How does a small protein grip a stretch of β-sheet? Backbone groups need hydrogen-bond partners in the right geometry, while the side chains around them mix hydrocarbon, neutral polar groups and charges. That is the problem posed by this site on a thioesterase from Sandaracinus sp.

Here is the target: MGIEMGVEDGAVLATMRYGDRLIGNFVHRALHGGTLGALLESAAVFELLHAGRGETLPRIVNITVEYLRSASDRDTYASASLVKVGRRVANVRAIAWQDDPSRPVASAHCHFLV

And here is our starting minibinder, 93 residues long: SEELLDELADRVIEVAELDPDDADDIREILRDTVDRLVEAGPQISPEGHPVFLRIGFGDRTLDINLTYTPEEANNPEALLRELIRAVDEQAAQ

Here is the predicted structure of the unmutated complex.
């Protein structure tokens, strides 16, 4: 485990702590080498749950991750926002950053069945 | 073009063995994906950026890795062809 979920200033915030027992590849495959994808997906799911109704667990049907900058060995944060909610499919965008949210290390677009 | 988007959707459905009844939703997801890759184009270095894409319905998923360039982001038709090629490469594995 290595991803903490919270709300900061009314917005969801996911945090992946560096130096926790998650250094390197010791937690599980989703965090190995490409842990940014797992962080981004977690932020997107949390945003849907936080913004939605809380009763229906969203089921991810697509994630697209763009790796924009190299990530360093330090804490990584992610947030997400709803882009569009259709009849069956919701579109959520997430970004991940380390120092500056205006300079993300990765971004994702996720689609969920709702 | 819509023809290439339809081809991409058909390829994804075929390769990932998805339900054809979900085709309209799959097409919408793929259209949204292409639109976002185009929108991200100004942030991509000239050598290109890696992109990971996972599509799944039910118990089936398809994982695609590709690298695309700013030129491809400015040419949605080229991007669609790269996505189709990437889906075909995944099927060959």
């Amino acid at each position: 485990m290595g991803i903490e979920m919270g709300v900061e200033d009314g917005a969801v915030l996911a945090t992946m702590r560096y130096g926790d027992r998650l250094i390197g590849n010791f937690v599980h495959r989703a965090l190995h080498g490409g842990t940014l994808g797992a962080l981004l997906e977690s932020a997107a799911v949390f945003e849907l749950l936080h913004a939605g109704r809380g009763e229906t667990l969203p089921r991810i049907v697509n994630i697209t991750v763009e790796y924009l900058r190299s990530a360093s060995d330090r804490d990584t944060y992610a947030s997400a926002s709803l882009v569009k909610v259709g009849r069956r499919v919701a579109n959520v965008r997430a970004i991940a950053w380390q120092d500056d949210p205006s300079r993300p290390v990765a971004s994702a677009h996720c689609h969920f069945l709702v | 073009s819509e023809e290439l988007l339809d081809e991409l959707a058909d390829r994804v459905i075929e390769v990932a063995e998805l339900d054809p009844d979900d085709a309209d939703d799959i097409r919408e997801i793929l259209r949204d994906t292409v639109d976002r890759l185009v929108e991200a184009g100004p942030q991509i270095s000239p050598e290109g950026h890696p992109v990971f894409l996972r599509i799944g319905f039910g118990d089936r998923t398809l994982d695609i890795n590709l690298t695309y360039t700013p030129e491809e982001a400015n040419n949605p038709e080229a991007l669609l062809r790269e996505l189709i090629r990437a889906v075909d490469e995944q099927a060959a594995q």

The binder lays its first strand along target residues V61 to Y67 and rests its second helix against the sheet. All structures here are computed, and changes in binding reflect how a prediction model rates each interface, with nothing measured. Each mutant is built on, and compared with, the best design so far, the incumbent.

## Mutant 1: position 43

We begin with Q to I at position 43, and predicted affinity decreases sharply. Binder Q43, in the second helix, has no consistent target contact, yet with isoleucine the binder cannot be placed reliably. The contacts do not explain why.

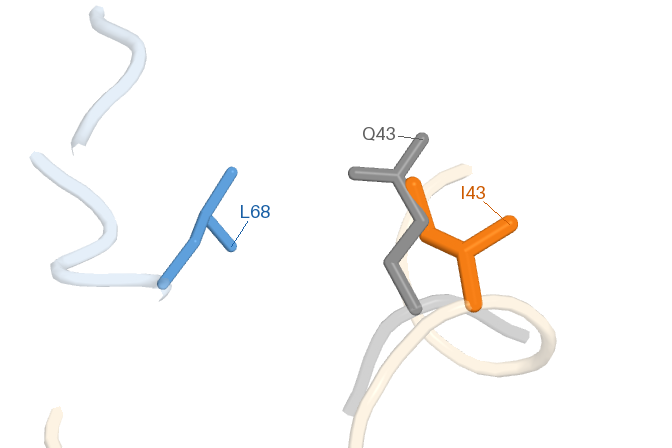
Q to I at position 43 with target L68, showing the old side chain in gray, the new in orange and target residues in blue. Here and below, any dashes link polar atoms that lie close in one sampled model; the text goes by what most predictions agree on, which may be fewer bonds.

## Mutant 2: positions 55 and 57

With I to W at position 55 and F to L at position 57, the modelled interaction gets stronger. Where isoleucine only grazes target V61 and N62, the broader tryptophan rests against N62. Position 57 trades target V61 and L113 for R59. We cannot divide the credit, and both mutations enter the new incumbent.

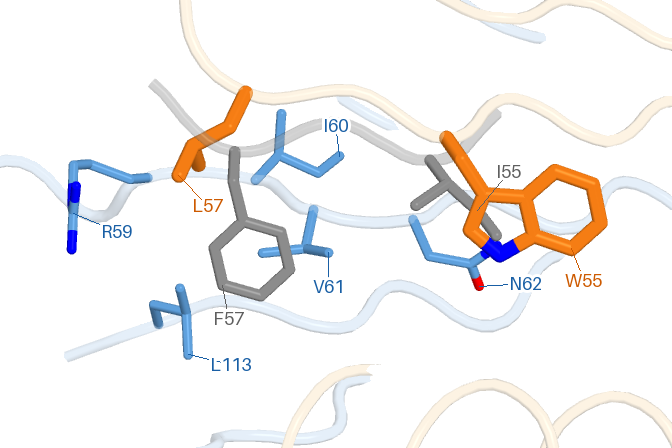
I to W at position 55 and F to L at position 57, with the old binder overlaid on the new pose, beside target R59, V61, N62 and L113.

## Mutant 3: position 37

L to F at position 37 scores below the incumbent. Leucine merely brushes target T64 and E66. The ring settles on T64, but binder T33 loses its own contact there, suggesting that the extra bulk displaces a neighbour.

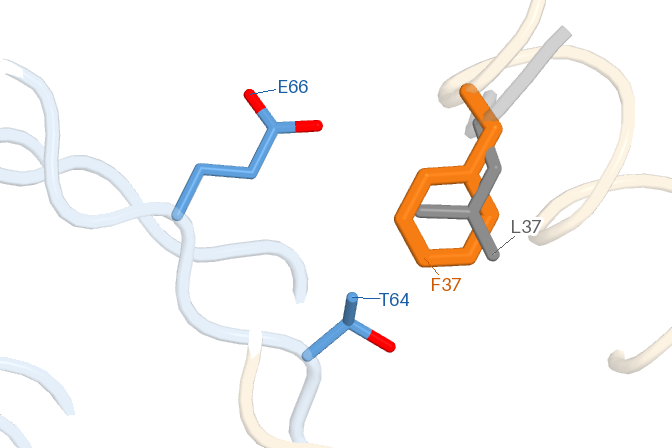
L to F at position 37, with target T64 and E66.

## Mutant 4: position 54

Next comes R to I at position 54, and predicted affinity decreases. Isoleucine keeps the backbone pairing and packing with target I63 but loses the hydrogen bond to N62. Further along, binder P50 loses its backbone bond to target Y67, so the strand pairing may be loosening.

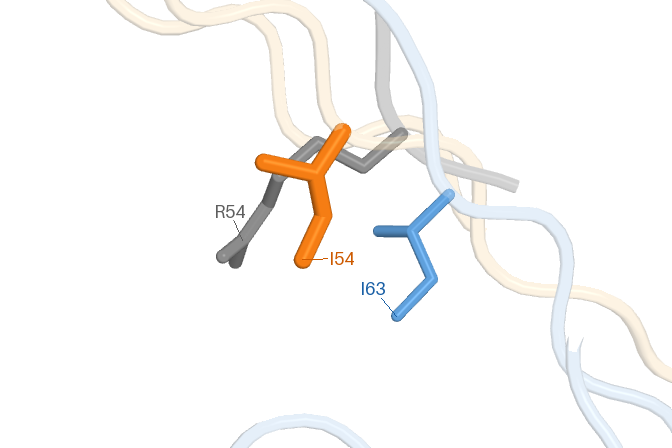
R to I at position 54, with target I63.

## Mutant 5: position 54

R to L at position 54 also weakens the modelled interaction. Leucine lies against target V61 and N62, giving up arginine's hydrogen bonds to N62 and I63. Binder V51 now pairs with target V65, which suggests that the strand has slipped in register.

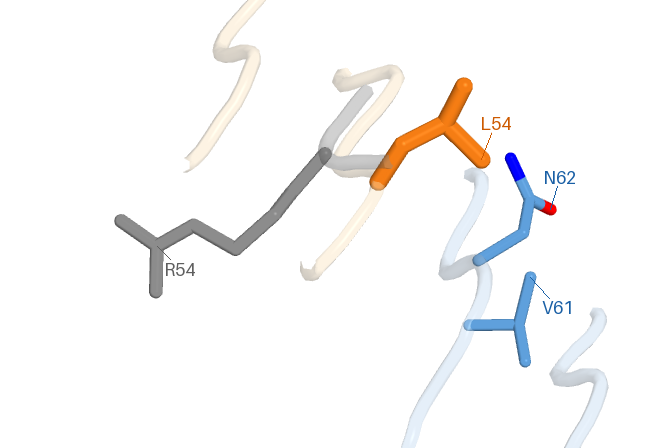
R to L at position 54, with the old binder overlaid on the new pose, beside target V61 and N62.

## Mutant 6: positions 32 and 56

Together, D to N at position 32 and G to Y at position 56 score below the incumbent. Position 32 exchanges hydrogen bonds to target N91 and H111 for simple contact with H111. Tyrosine keeps glycine's backbone bond to target V61, adding packing on I60 and V61 and a hydrogen bond to E41. Meanwhile, binder D22 and D25 lose their salt bridges to target R88. Either mutation could be responsible.

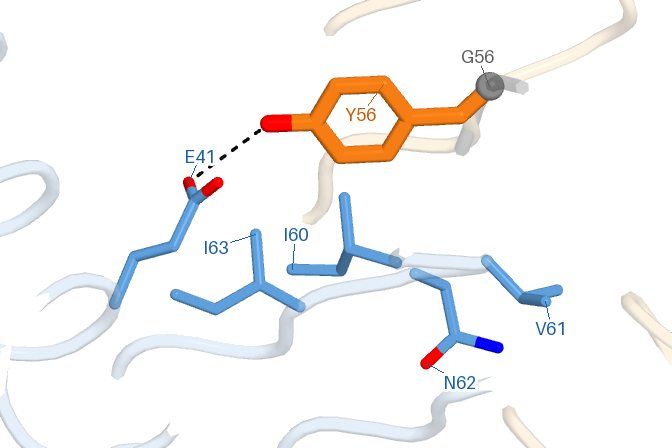
G to Y at position 56, with target E41, I60 and V61.

## Mutant 7: positions 32 and 49

Now take D to P at position 32 with H to Y at position 49: predicted affinity increases. Proline replaces aspartate's hydrogen bonds with packing against target N62 and H111. Tyrosine preserves histidine's hydrogen bond and contact with target E66 and also reaches L68, while binder R36 gains a salt bridge to E66.

The bridges to target R88 disappear here too, so they seem dispensable. A closer fit on the sheet may compensate, though neither mutation is tested alone. We carry both forward.

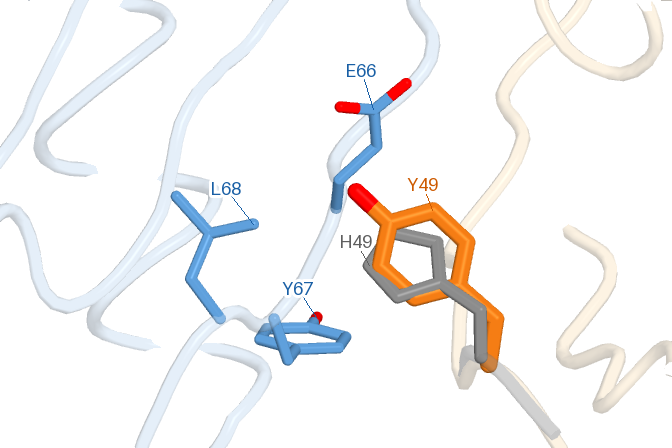
H to Y at position 49, with target E66, Y67 and L68.

## Mutant 8: position 54

R to Y at position 54 scores far below the new incumbent. Arginine by now forms a salt bridge with target E41, leans on I60 and pairs with the I63 backbone. Tyrosine leaves the binding geometry uncertain. Three uncharged replacements have fallen short, suggesting a preference for a long, flexible, positive side chain.

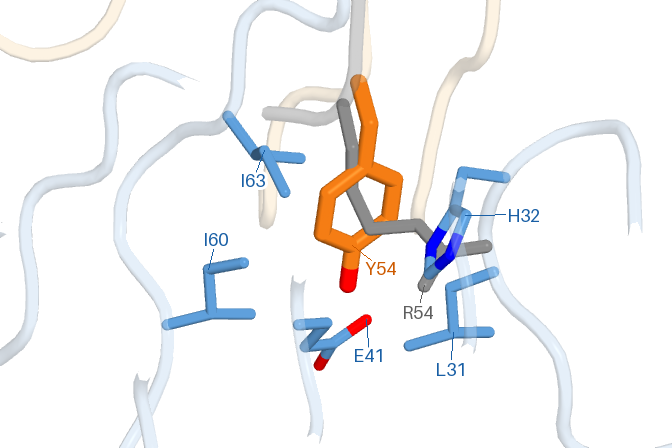
R to Y at position 54, with target E41, I60 and I63.

## Mutant 9: position 49

After Y to R at position 49, the modelled interaction gets stronger. Arginine still lies against target E66 and L68, but the hydrogen bond to E66 becomes a salt bridge. A charged tip on a hydrocarbon stem plausibly suits this pairing of an acid and a leucine. Binder T33 also gains a hydrogen bond to target N62, and this mutant becomes the incumbent.

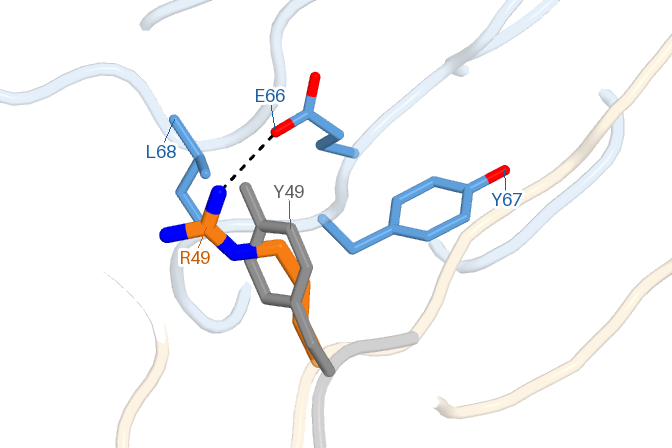
Y to R at position 49, with target E66, Y67 and L68.

## Mutant 10: position 56

G to I at position 56 brings a large decrease in predicted affinity. The backbone bond to target V61 survives, and isoleucine adds contact with I60 and V61, but binder R54 loses its hold on I60. Bulk here may crowd the interface, which would also fit the earlier tyrosine mutant.

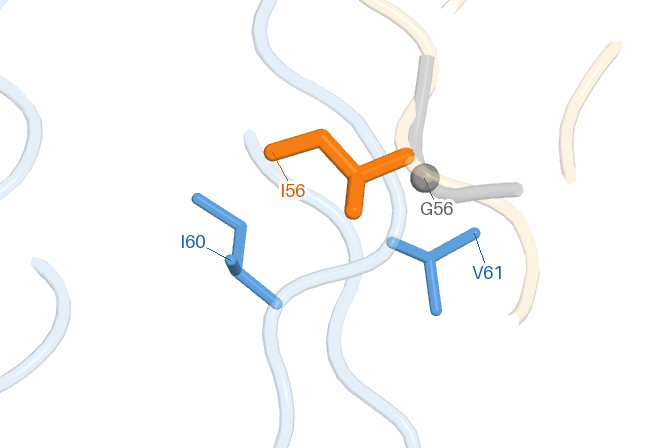
G to I at position 56, with target I60 and V61.

## Mutant 11: position 55

With W to H at position 55, the modelled interaction gets much weaker. In this incumbent, tryptophan only skims target V61 and N62, whereas histidine touches N62 and hydrogen-bonds to it. Binder T33 loses its bond to that same residue. Competition is possible, but the contacts hardly explain so large a drop.

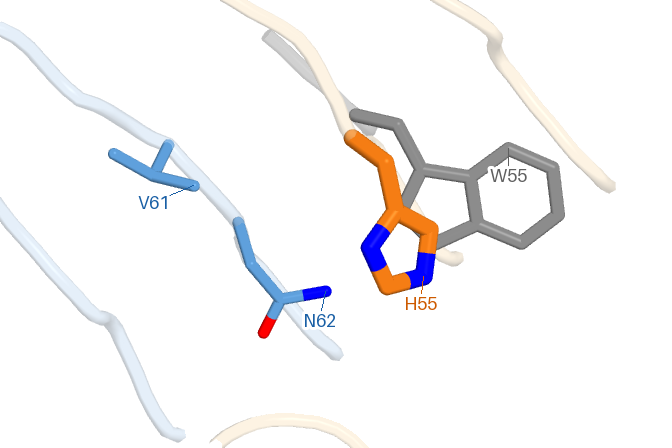
W to H at position 55, with target V61 and N62.

## Mutant 12: position 57

L to E at position 57 leaves predicted affinity about the same. Leucine no longer has a stable target partner. Glutamate forms a salt bridge with target R59, and the bridges to target R88 return, but binder I29 and T33 lose their hydrogen bonds to target N62. Gains and losses may cancel, and we keep leucine.

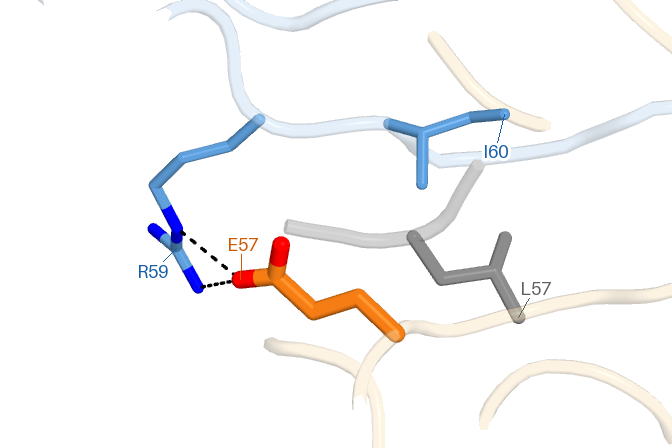
L to E at position 57, with the old binder overlaid on the new pose, beside target R59 and I60.

## Mutant 13: position 40

A to D at position 40 scores roughly level with the incumbent. Alanine scarcely reaches target E66, and aspartate puts a like charge near it. Perhaps binder R36 and R49 offset the repulsion. Alanine stays.

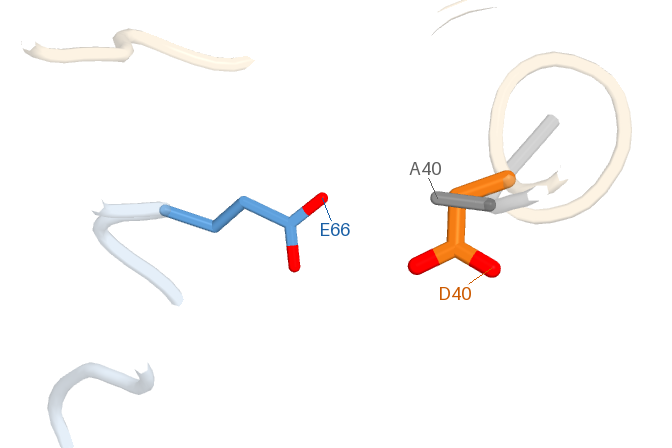
A to D at position 40, with target E66.

## Mutant 14: positions 36 and 55

Combine R to T at position 36 with W to R at position 55, and predicted affinity decreases steeply. No dependable pose emerges. Threonine cannot reproduce binder R36's salt bridge to target E66 and may be too short for its hydrogen bond to H109, but losing tryptophan could matter as much.

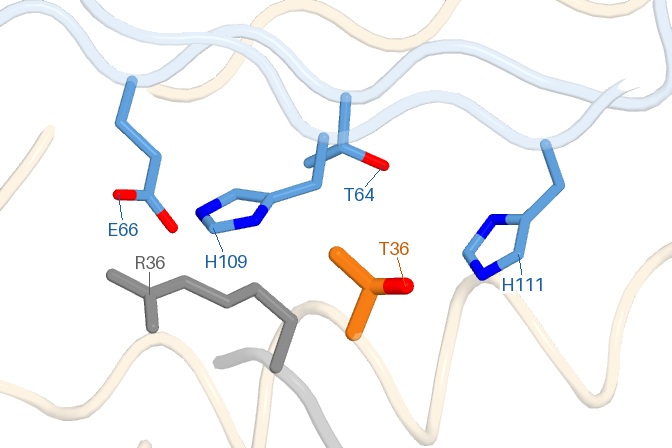
R to T at position 36, with target T64, E66, H109 and H111.

## Mutant 15: positions 33 and 51

T to Y at position 33, together with V to F at position 51, scores far below the incumbent. The original threonine hydrogen-bonds to target N62, and the valine sits against target E66. Aromatic rings may be too large here, but the modelled complex is too uncertain to tell.

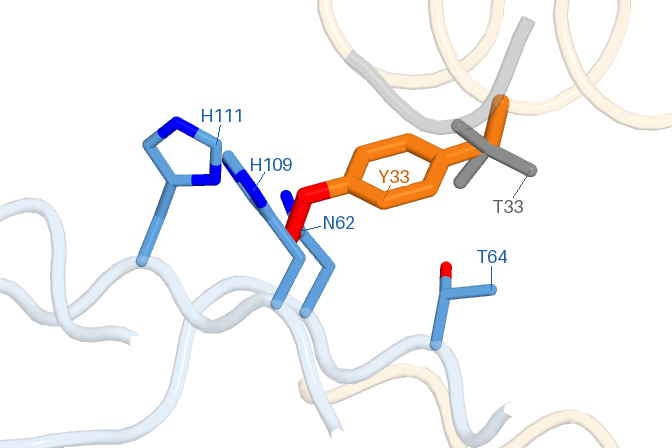
T to Y at position 33, with target N62, T64, H109 and H111.

## Mutant 16: positions 30 and 36

L to I at position 30 and R to G at position 36 make the modelled interaction much weaker. Position 30 loses a glancing touch on target N62, while position 36 loses its links to target E66 and H109. Removing arginine seems the likelier cause, and glycine can destabilize a helix, but the effects are not separated.

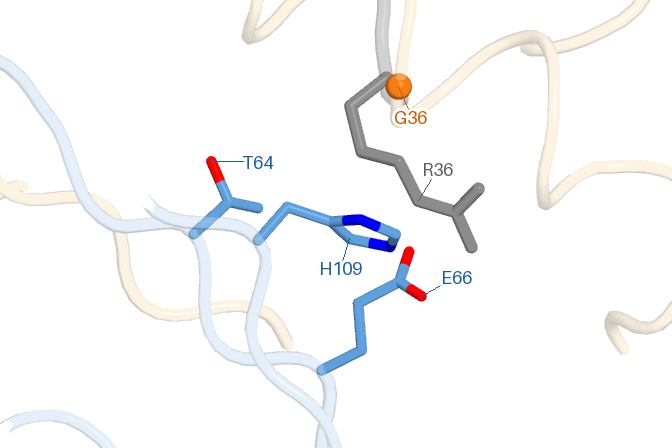
R to G at position 36, with target T64, E66 and H109.

## Mutant 17: positions 33 and 53

For T to N at position 33 with L to H at position 53, predicted affinity decreases greatly. These mutations replace the residues that hydrogen-bond to target N62 and cover target T64. Histidine may be too polar for leucine's job, though there is no trustworthy pose to inspect.

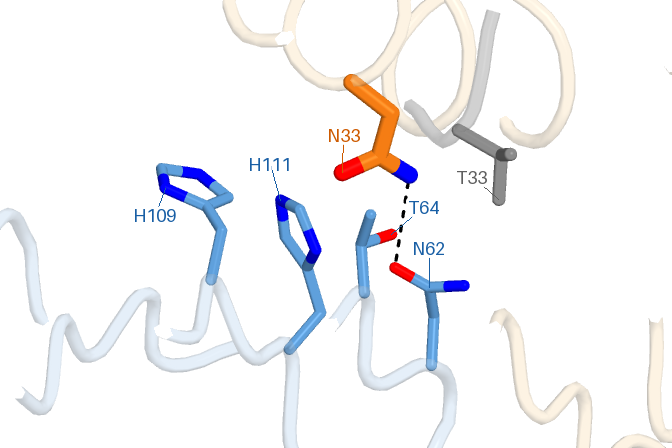
T to N at position 33, with target N62, T64, H109 and H111.

## What this target wants

Mutant 9 is our best design, scoring far above the start. It carries D to P at position 32, H to R at position 49, I to W at position 55 and F to L at position 57, and its interface is predicted with confidence.

Here is its sequence: SEELLDELADRVIEVAELDPDDADDIREILRPTVDRLVEAGPQISPEGRPVFLRWGLGDRTLDINLTYTPEEANNPEALLRELIRAVDEQAAQ

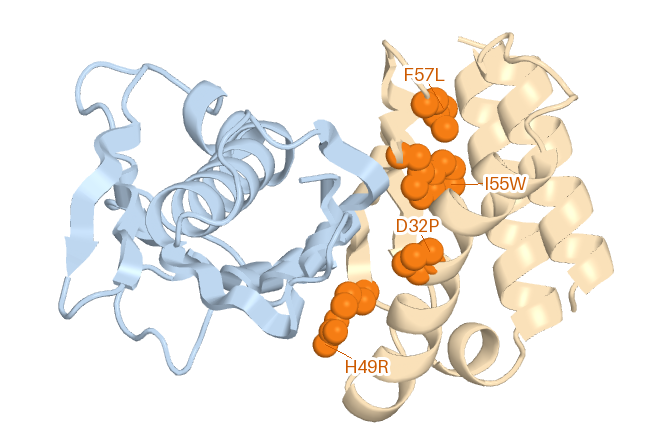
The final complex, with the target in pale blue, the binder in pale orange and side chains that differ from the start as orange spheres.

The predictions favor a paired strand, with binder P50, F52, R54 and G56 bonding to the backbone of target Y67, V65, I63 and V61, respectively. They also favor arginines facing the target's acids: binder R36 and R49 at E66, and binder R54 at E41. Nonpolar side chains fill out the interface, with binder I29 on target V61, P32 on H111, V51 on E66 and L53 on T64, while the binder's small, polar T33 bonds to target N62.

The same predictions argue against bulk at binder positions 37 and 56, and against uncharged replacements for R54. They favor keeping binder Q43 and W55 over the alternatives tried, despite little direct contact. And since a new contact often comes at a neighbour's expense, judge each mutation across the whole interface.